The surface this nanobody covers lies on a thioredoxin family protein from Acidobacteriaceae, in the C-terminal part of the chain shown, where helices sit beside a short strand and its flanking loops.

Target sequence: MKSISTLLLLGLLAGPGISQTTDRGTPSADKILKDAEASARDQNKNVLLTISASWCGPCHLLQNFLADPAIRPIFDRYFVKVTMIHGEHPDDSRHQDTPGAGDLLDSLHDTGTSLPLMIMLNSSGKVIADSIHPVYGRRDVRANIGYPSSPVGMAWFMVMLSRAAPSLTSNEEATIQKWLHQHSGNEQLESSSTQ

Starting nanobody: QVQLVESGGGLVQAGGSLRLSCTASGRTDSIVMMAWFRQAPGKEREFLATVVFLGGGIYYMDSVKGRFTISRDKGKNTVYLQMDSLKPEDTAVYYCTADGLYPEEGPYWGQGTQVTVSS

Computed backbone of the complex, before any changes:
């Protein structure tokens, strides 16, 4: 305890510390998204939601892209970023889905897609872009661009940004395009990572 | 709505060139991307090239990079596909597509134009 809250330790049960610490052990998809939307509203940003799983190699590539020091500041300027886990193997006790992630994806009409899945929402929770390229049928394996490494995938990702980050500058766009181009060669070594 | 009209297809000998055009008409002010696809008989439709209007980004499928060039005439709502060094395997119906700023808008497709490359 600390600091502020020593005296709150025991008495203030409606206080934020006691119940909320216990209740926040495993936040649900709805809670995660509502908190992200509130934060996005406060910062005048949109939400970038990624759906991932521990076994997903291309999900790791996407995380590396978004975390790269040249890229992260650009995305932080326009998005509140959150990740949800969906599709973990039922027998893997060490890795569990985000509670309610499947129901959330049903409500957004994004079930049955491969990983990673990117969904861009405004601060009111409306989907304004996702990584599903509409020129393919939904059962086409090419429909979800996933980690944007192919030419069509990189092009669709930039369309997603046109919708969800319209203030992206030409320099920022060029930085993103250059990074993705330089890292597209890893796709040959990662071809068997989708499940 | 938006209508897309392709033109410029035809018969050409291997090694030759063609220039395809695609003109958008109607409510075009919300278009953010135009692209070329093709479909050969018995094959899946494949992406070729695109121009993304935000920042002017241009992307090519590797198999046509260096041989095909996409360009845009902003004043005429038209994109072009210059196809050089054509090969018999380039024989297909070529389609123009467009995507809009809003998720419920598009994708729009043209009717297609036939390109036949003879040996």
């Amino acid at each position: 305890m600390k600091s502020i809250s020593t005296l709150l330790l025991l008495g203030l049960l409606a206080g934020p510390g006691i119940s909320q610490t216990t209740d926040r052990g495993t936040p649900s998809a709805d809670k995660i998204l509502k908190d992200a939307e509130a934060s996005a509203r406060d910062q005048n940003k949109n939400v970038l939601l990624t759906i991932s799983a521990s076994w997903c190699g291309p999900c790791h590539l996407l995380q590396n892209f978004l975390a790269d020091p040249a890229i992260r500041p650009i995305f932080d300027r326009y998005f509140v970023k959150v990740t949800m886990i969906h599709g973990e193997h039922p027998d893997d006790s060490r890795h569990q889905d985000t509670p309610g992630a499947g129901d959330l994806l049903d409500s957004l009409h994004d079930t049955g897609t491969s990983l990673p899945l990117m969904i861009m929402l405004n601060s009111s929770g409306k989907v304004i872009a996702d990584s599903i390229h509409p020129v393919y049928g939904r059962r086409d394996v090419r429909a979800n661009i996933g980690y944007p490494s192919s030419p069509v995938g990189m092009a669709w990702f930039m369309v997603m940004l046109s919708r969800a980050a319209p203030s992206l500058t030409s320099n920022e766009e060029a930085t993103i395009q250059k990074w993705l181009h330089q890292h597209s060669g890893n796709e040959q070594l990662e071809s068997s990572s989708t499940q | 709505q938006v209508q897309l009209v392709e033109s410029g297809g035809g018969l050409v000998q291997a090694g030759g060139s063609l220039r395809l055009s695609c003109t958008a008409s109607g409510r075009t002010d919300s278009i953010v991307m135009m692209a070329w696809f093709r479909q050969a008989p018995g094959k899946e439709r494949e992406f070729l090239a695109t121009v993304v209007f935000l920042g002017g980004g241009i992307y090519y499928m590797d198999s046509v990079k260096g041989r095909f060039t996409i360009s845009r005439d902003k004043g005429k709502n038209t994109v072009y596909l210059q196809m050089d060094s054509l090969k018999p395997e380039d024989t297909a119906v070529y389609y123009c597509t467009a995507d809009g700023l809003y998720p419920e808008e598009g994708p729009y497709w043209g009717q297609g134009t036939q390109v036949t490359v003879s040996s």

Numbering runs sequentially along each chain, not by an antibody scheme. All structures and binding effects here are model predictions, and experiments might show something different. Each candidate is made from the best design so far, the incumbent, and compared with it. The starting design has no reliably placed pose, so we begin with no contacts to assign.

## Candidate 1: G100W

The first edit puts a bulky indole on a CDR3 glycine with no known partner. It is predicted to weaken binding, and the starting design stays. The pose is still unresolved, so contacts cannot tell us why.

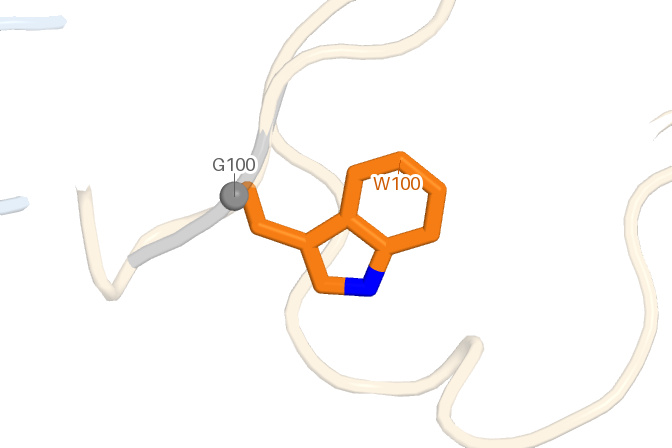
G100W, with no target residue near enough to draw; close-ups show the old side chain in gray, the new in orange and target residues in blue. Only one of the repeated predictions is pictured each time, with dashes for its possible hydrogen bonds; some don't hold up in repeat predictions, and the text doesn't count them.

## Candidate 2: V52M

In CDR2, a branched valine with no assigned contacts becomes a longer, more flexible methionine. The candidate is inferior by the score. It also lacks a dependable pose, leaving no structural explanation.

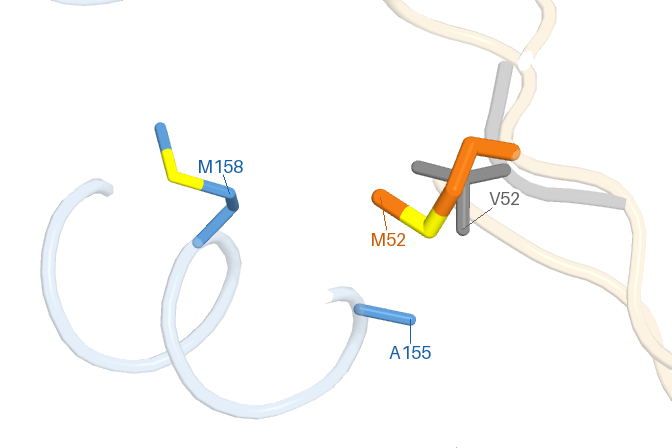
V52M near target A155 and M158, with the old binder laid onto the new pose.

## Candidate 3: Y59P, Y102L, P103S

These edits remove a tyrosine each from CDR2 and CDR3, add a proline to the former and take one from the latter. None of the old residues has an established partner. Together they are predicted to destabilize the complex. The binder remains unplaced, and we cannot divide the blame.

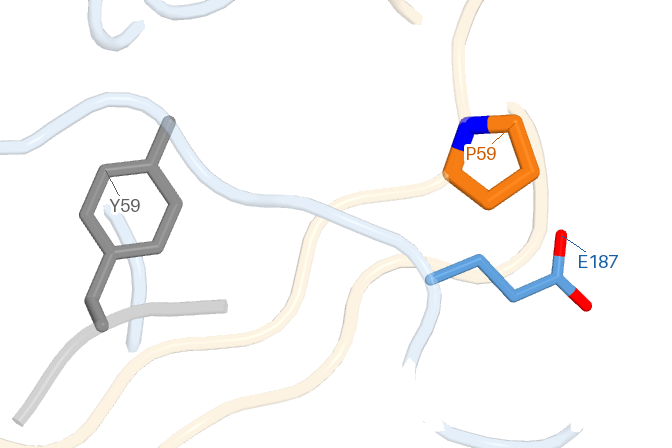
Y59P near target E187, with the old binder laid onto the new pose.

## Candidate 4: L54S

A CDR2 leucine, again without assigned contacts, becomes a small, polar serine. This candidate is predicted to bind more tightly and becomes the incumbent. We now have a pose to read, in which S54 grazes target S162 and E173. A small hydroxyl plausibly suits those polar neighbors better than a leucine does.

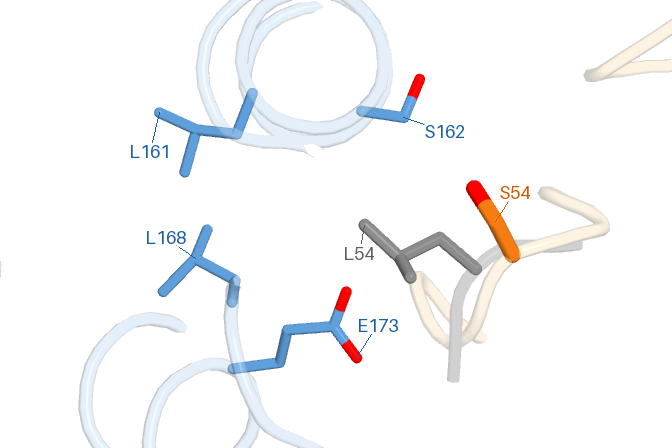
L54S with target L161, S162, L168 and E173.

## Candidate 5: V32I, L101K, P103Y

In CDR1, V32 only brushes target V159 and S162. In CDR3, L101 rests against target R163 and P103 against I128. The three replacements together are predicted to strengthen binding greatly, and all are carried forward.

I32 now packs against V159, while K101 keeps only a light touch on R163. Y103 lies along target V127, I128 and A129 and hydrogen bonds to D130. Elsewhere, binder Y59 picks up target L189, and framework E44 is no longer close to the like-charged target D140. The tyrosine is an attractive explanation, since it offers the strand both a broad ring and a hydroxyl, but no edit is tested alone.

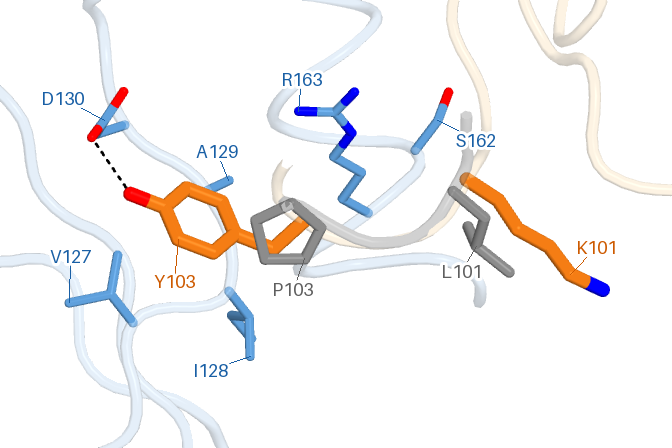
P103Y and L101K with target V127, I128, A129, D130, S162 and R163.

## Candidate 6: G57S, I58T, G100T

In CDR2, G57 skims target Q177 and I58 packs against the terminal Q195. In CDR3, the backbone of G100 hydrogen bonds to target R163. With a hydroxyl side chain at each position, the candidate is far inferior by the score.

S57 hydrogen bonds to Q177 and T100 keeps the backbone bond, but T58 has no lasting contact and the pose moves. Binder I32, T50 and Y59 gain packing on target R163, A155 and M158, respectively. Meanwhile F37 leaves target V135, V52 leaves A155, and E44 loses its salt bridge to R142. The new contacts apparently fail to repay those losses.

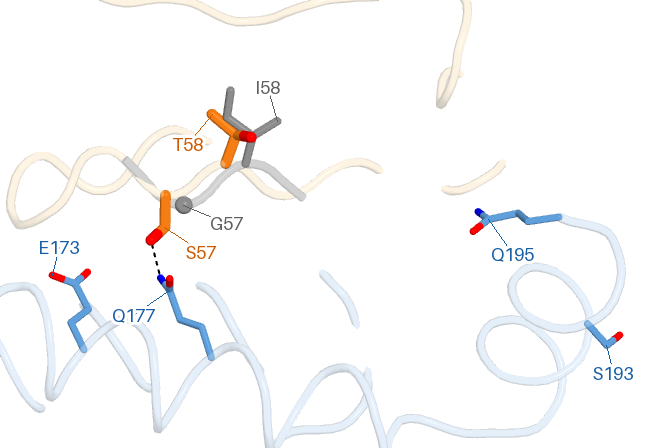
I58T and G57S with target E173, Q177, S193 and Q195.

## Candidate 7: I58T, G100T

Here the same threonines replace I58, which sits on Q195, and G100, which bonds to R163, while G57 is left alone. The pair is predicted to weaken binding sharply. Again the backbone bond survives, position 58 disengages, the pose shifts and E44 parts from target R142. The serine is therefore not needed for a large loss, though either threonine could be responsible.

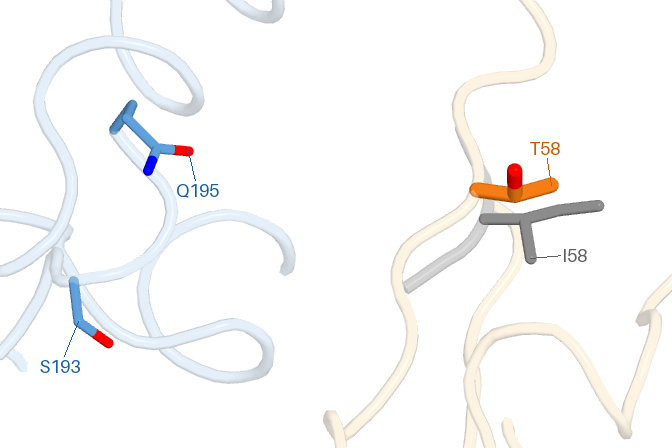
I58T with target S193 and Q195.

## Candidate 8: G56D, G100T

G56 in CDR2 has no persistent target contact, and its change to aspartate is paired with threonine at G100, the backbone partner of R163. The prediction is a strongly destabilized complex. D56 finds no partner, T100 retains its bond, and binder Y59 loses target L189. The pose has moved in every candidate carrying G100T, which suggests that a side chain here is hard to accommodate.

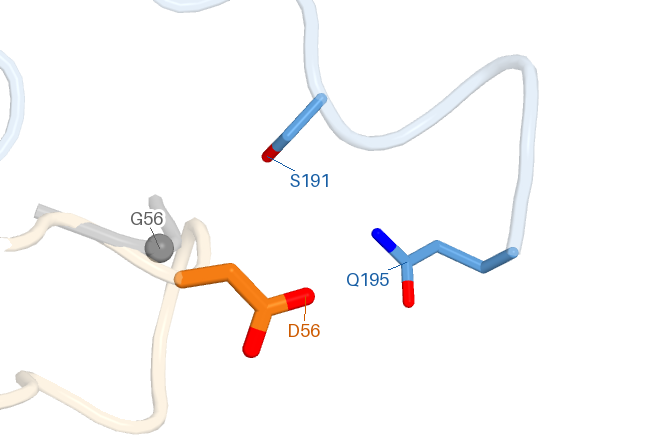
G56D near target S191 and Q195, with the old binder laid onto the new pose.

## Candidate 9: Y59S, K101P, P107A

Y59 in CDR2 packs against target P151, M154, A155 and L189 and hydrogen bonds to Q177. In CDR3, K101 grazes R163 and P107 rests on the target loop at P134 and V135. The edited binder is predicted to bind much more weakly, and it no longer has a reliable pose. Removing the tyrosine and proline rings probably costs packing on separate patches, and the new proline may also constrain CDR3.

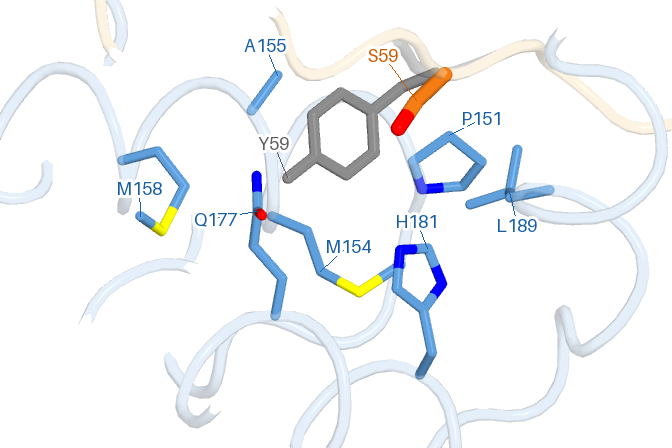
Y59S with target P151, M154, A155, M158, Q177, H181 and L189, the variant laid onto the earlier design's pose.

## Candidate 10: G56D, I58T

Both edits fall in CDR2, where G56 has no regular partner and I58 leans on target Q195. By the score, the result is far inferior. Neither new residue holds a contact, and binder E44 comes close to target D140, an unfavorable pairing of acids. So these CDR2 edits can be costly even with G100 intact.

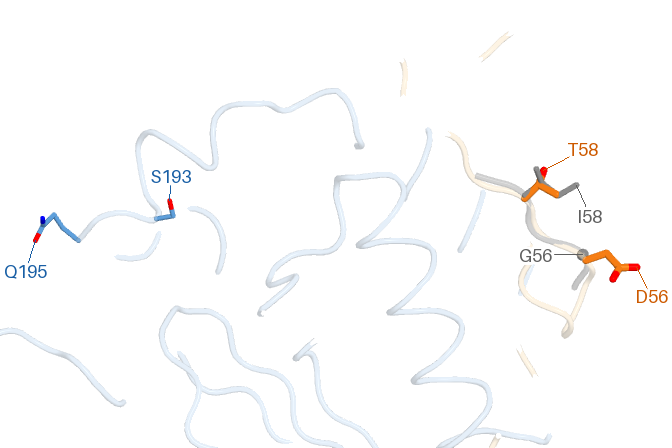
I58T and G56D with target S193 and Q195.

## Candidate 11: S54E

In the incumbent, S54 hydrogen bonds to target E173. Changing it to glutamate is predicted to destabilize the complex severely, and the pose becomes uncertain. Because this is a single edit, the lesson is fairly clean: a small donor gives way to a longer acid that would face another acid, so repulsion and a lost hydrogen bond are the likely causes.

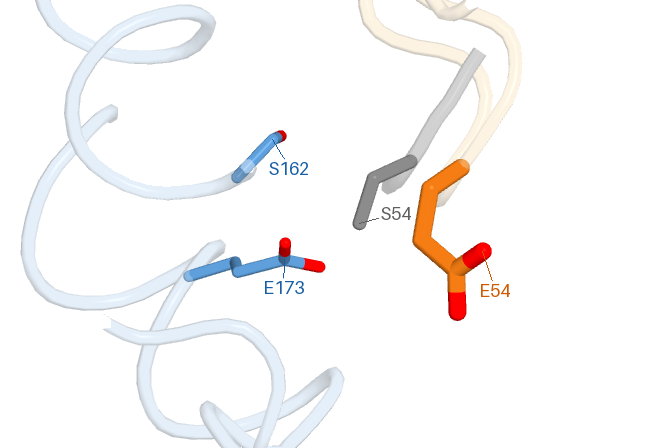
S54E with target S162 and E173, the variant laid onto the earlier design's pose.

## Candidate 12: G57L

G57, in marginal contact with target Q177, receives a leucine side chain. Binding is predicted to weaken. L57 does pack against M158 and Q177, but binder Y59 loses L189. Added contact is evidently not enough, perhaps because this glycine-rich stretch of CDR2 needs its backbone freedom.

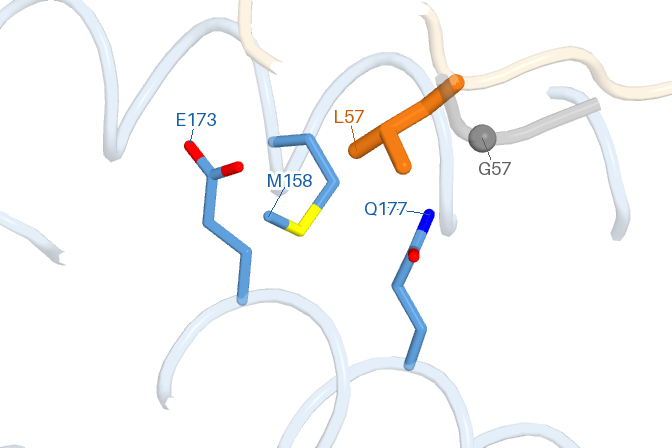
G57L with target M158, E173 and Q177.

## Candidate 13: E104A

E104 in CDR3 just reaches target R163, and the edit trims it to a methyl group. The candidate is inferior by the score. A104 makes the same faint contact, so the contacts do not explain the loss. Weaker long-range attraction to the target's basic residues is one possibility.

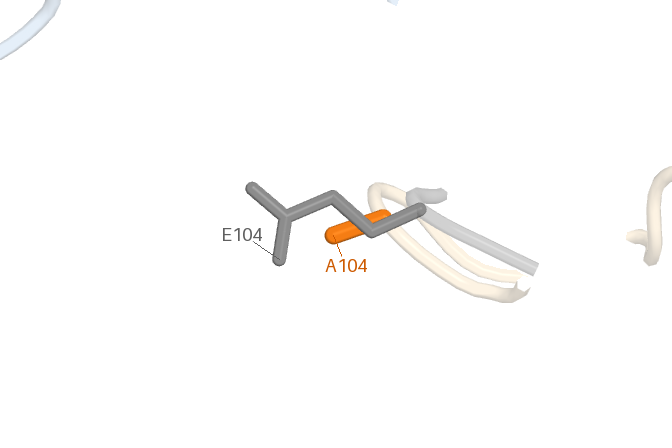
E104A, with no target residue close enough to draw.

## Candidate 14: G56D, E104D

Aspartate replaces both G56, which has no stable contact, and E104, which brushes target R163. This binder is predicted to bind far more weakly. Neither aspartate engages the target, although binder M61 gains packing on P151. G56D has now accompanied a large loss with each different partner edit, hinting that the loop needs glycine or dislikes the charge, but it is never isolated.

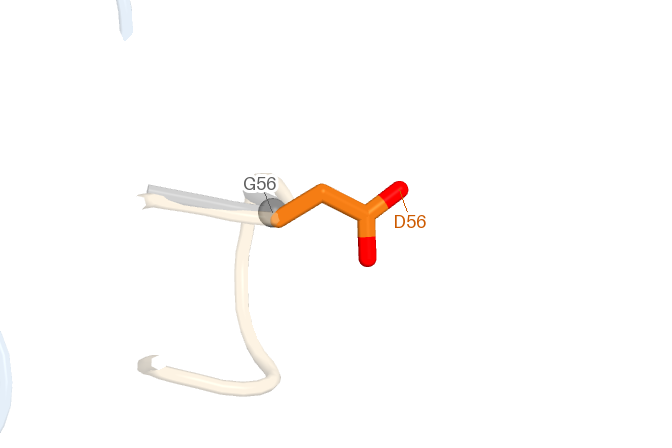
G56D, with no target residue close enough to draw.

## Candidate 15: Y59S, Y102Q, E105Y

Serine again replaces Y59, with its hydrophobic packing around target P151, M154 and A155, its contact with L189 and its bond to Q177. The CDR3 residues Y102 and E105 only graze R163. A large drop in binding strength is predicted, and no dependable pose remains. Y59S is the edit shared with candidate 9, which makes the missing ring the leading suspect without clearing the others.

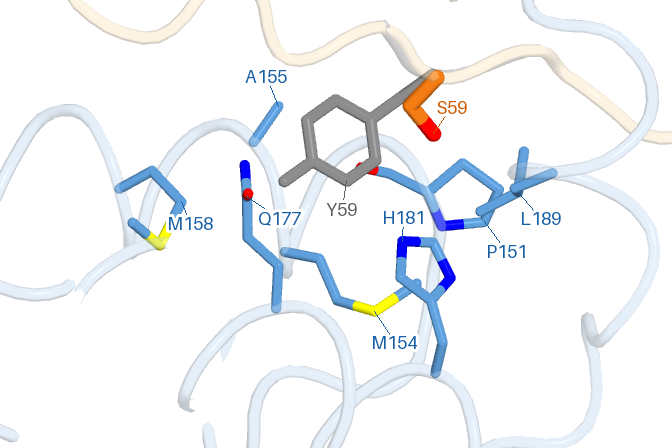
Y59S with target P151, M154, A155, M158, Q177, H181 and L189, the variant laid onto the earlier design's pose.

## Candidate 16: I58T, E105D

I58, against target Q195, becomes threonine, and E105, at the fringe of R163, is shortened to aspartate. The combination is predicted to destabilize the complex. D105 keeps the light contact, T58 has none that lasts, and binder Y59 loses L189. The loss is smaller than in the other I58T candidates, suggesting that their companion edits add to the cost.

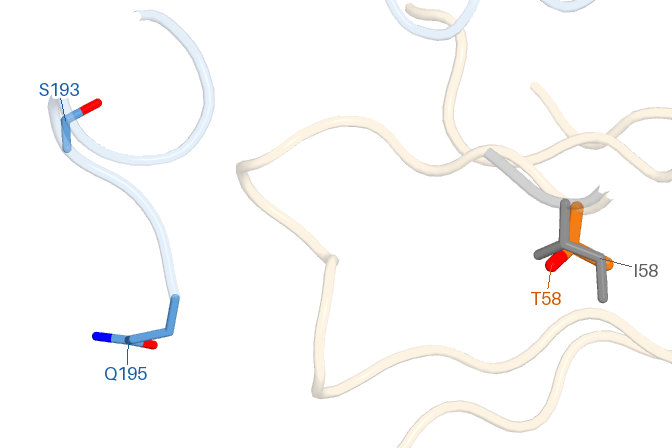
I58T with target S193 and Q195.

## Candidate 17: D99E, G106P

Both edits are in CDR3, where D99 packs against target W156 and G106 has no consistent contact. The candidate is superior by the score and takes over as incumbent.

The pose adjusts, and E99 keeps W156 while forming a salt bridge with R163. Binder E104 gains a salt bridge to target K126. Y59 loses L189, so that contact appears dispensable. The extra methylene probably gives E99 the reach it needs, and P106, which has no steady contact itself, may stiffen the loop. Their contributions cannot be separated.

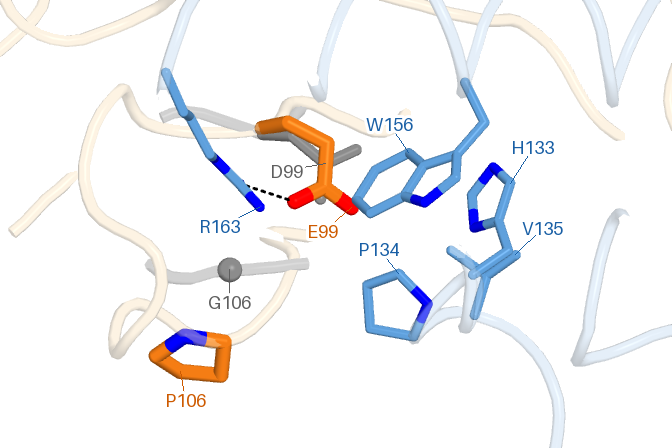
D99E and G106P with target H133, P134, V135, W156 and R163.

## Candidate 18: I32V, S54L, K101P

Two edits restore starting residues, at I32, which packs on target V159, and at S54, which bonds to E173. The third puts proline at K101, lightly touching R163. The candidate is predicted to bind much more weakly, and the incumbent stands.

In a shifted pose, V32 packs on S162 and P101 still grazes R163. L54 contacts target M158, L161, S162 and E173, but cannot make the serine's hydrogen bond. Binder R45 loses its backbone bond to target R142, Y59 leaves H181, and P107 leaves P134. Leucine may wedge the binder out of register, consistent with candidate 4, though the other edits could contribute.

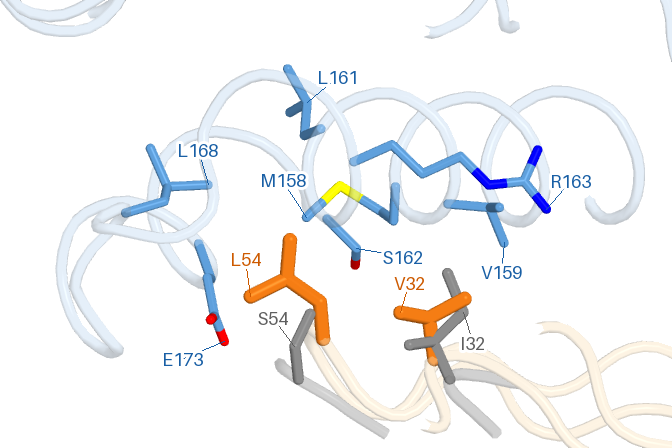
S54L and I32V with target M158, V159, L161, S162, R163, L168 and E173.

## What this target wants

The best design overall is candidate 17, which carries V32I, L54S, D99E, L101K, P103Y and G106P. It is far superior to the start by the score, and its interface is confidently modelled.

Final sequence: QVQLVESGGGLVQAGGSLRLSCTASGRTDSIIMMAWFRQAPGKEREFLATVVFSGGGIYYMDSVKGRFTISRDKGKNTVYLQMDSLKPEDTAVYYCTAEGKYYEEPPYWGQGTQVTVSS

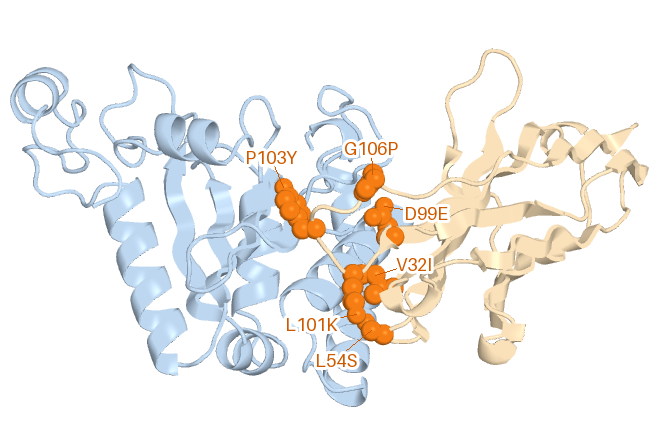
The final complex, with the target in pale blue, the binder in pale orange and side chains that differ from the start as orange spheres.

Over the target's helices, the predictions favor hydrophobic cover: binder I32 and M33 on V159, V52 on A155, M158 and V159, and framework F47 on P151 and V152. Position 59 appears to need tyrosine, with its ring on P151, M154, A155 and H181 and a hydrogen bond to Q177. The best-isolated preference is at 54, for a small hydroxyl facing E173.

In CDR3, the favored design has a long acid at 99, lying on W156 and pairing with R163, and glycine at 100, bonding to R163 through its backbone. Y103 covers V127 through D130, and E104 pairs with K126. The target's loops take binder P107 on P134, F37 on V135 and Y136, and W109 on V135, while E44 and the R45 backbone hold R142.

The predictions argue against glutamate or leucine at 54, leucine at 57 and alanine at 104. Less directly, they disfavor losing Y59 or I58 and adding side chains at 56 or 100. Extra packing alone is a poor guide here, especially when it comes at the expense of polar contacts with E173 and R142.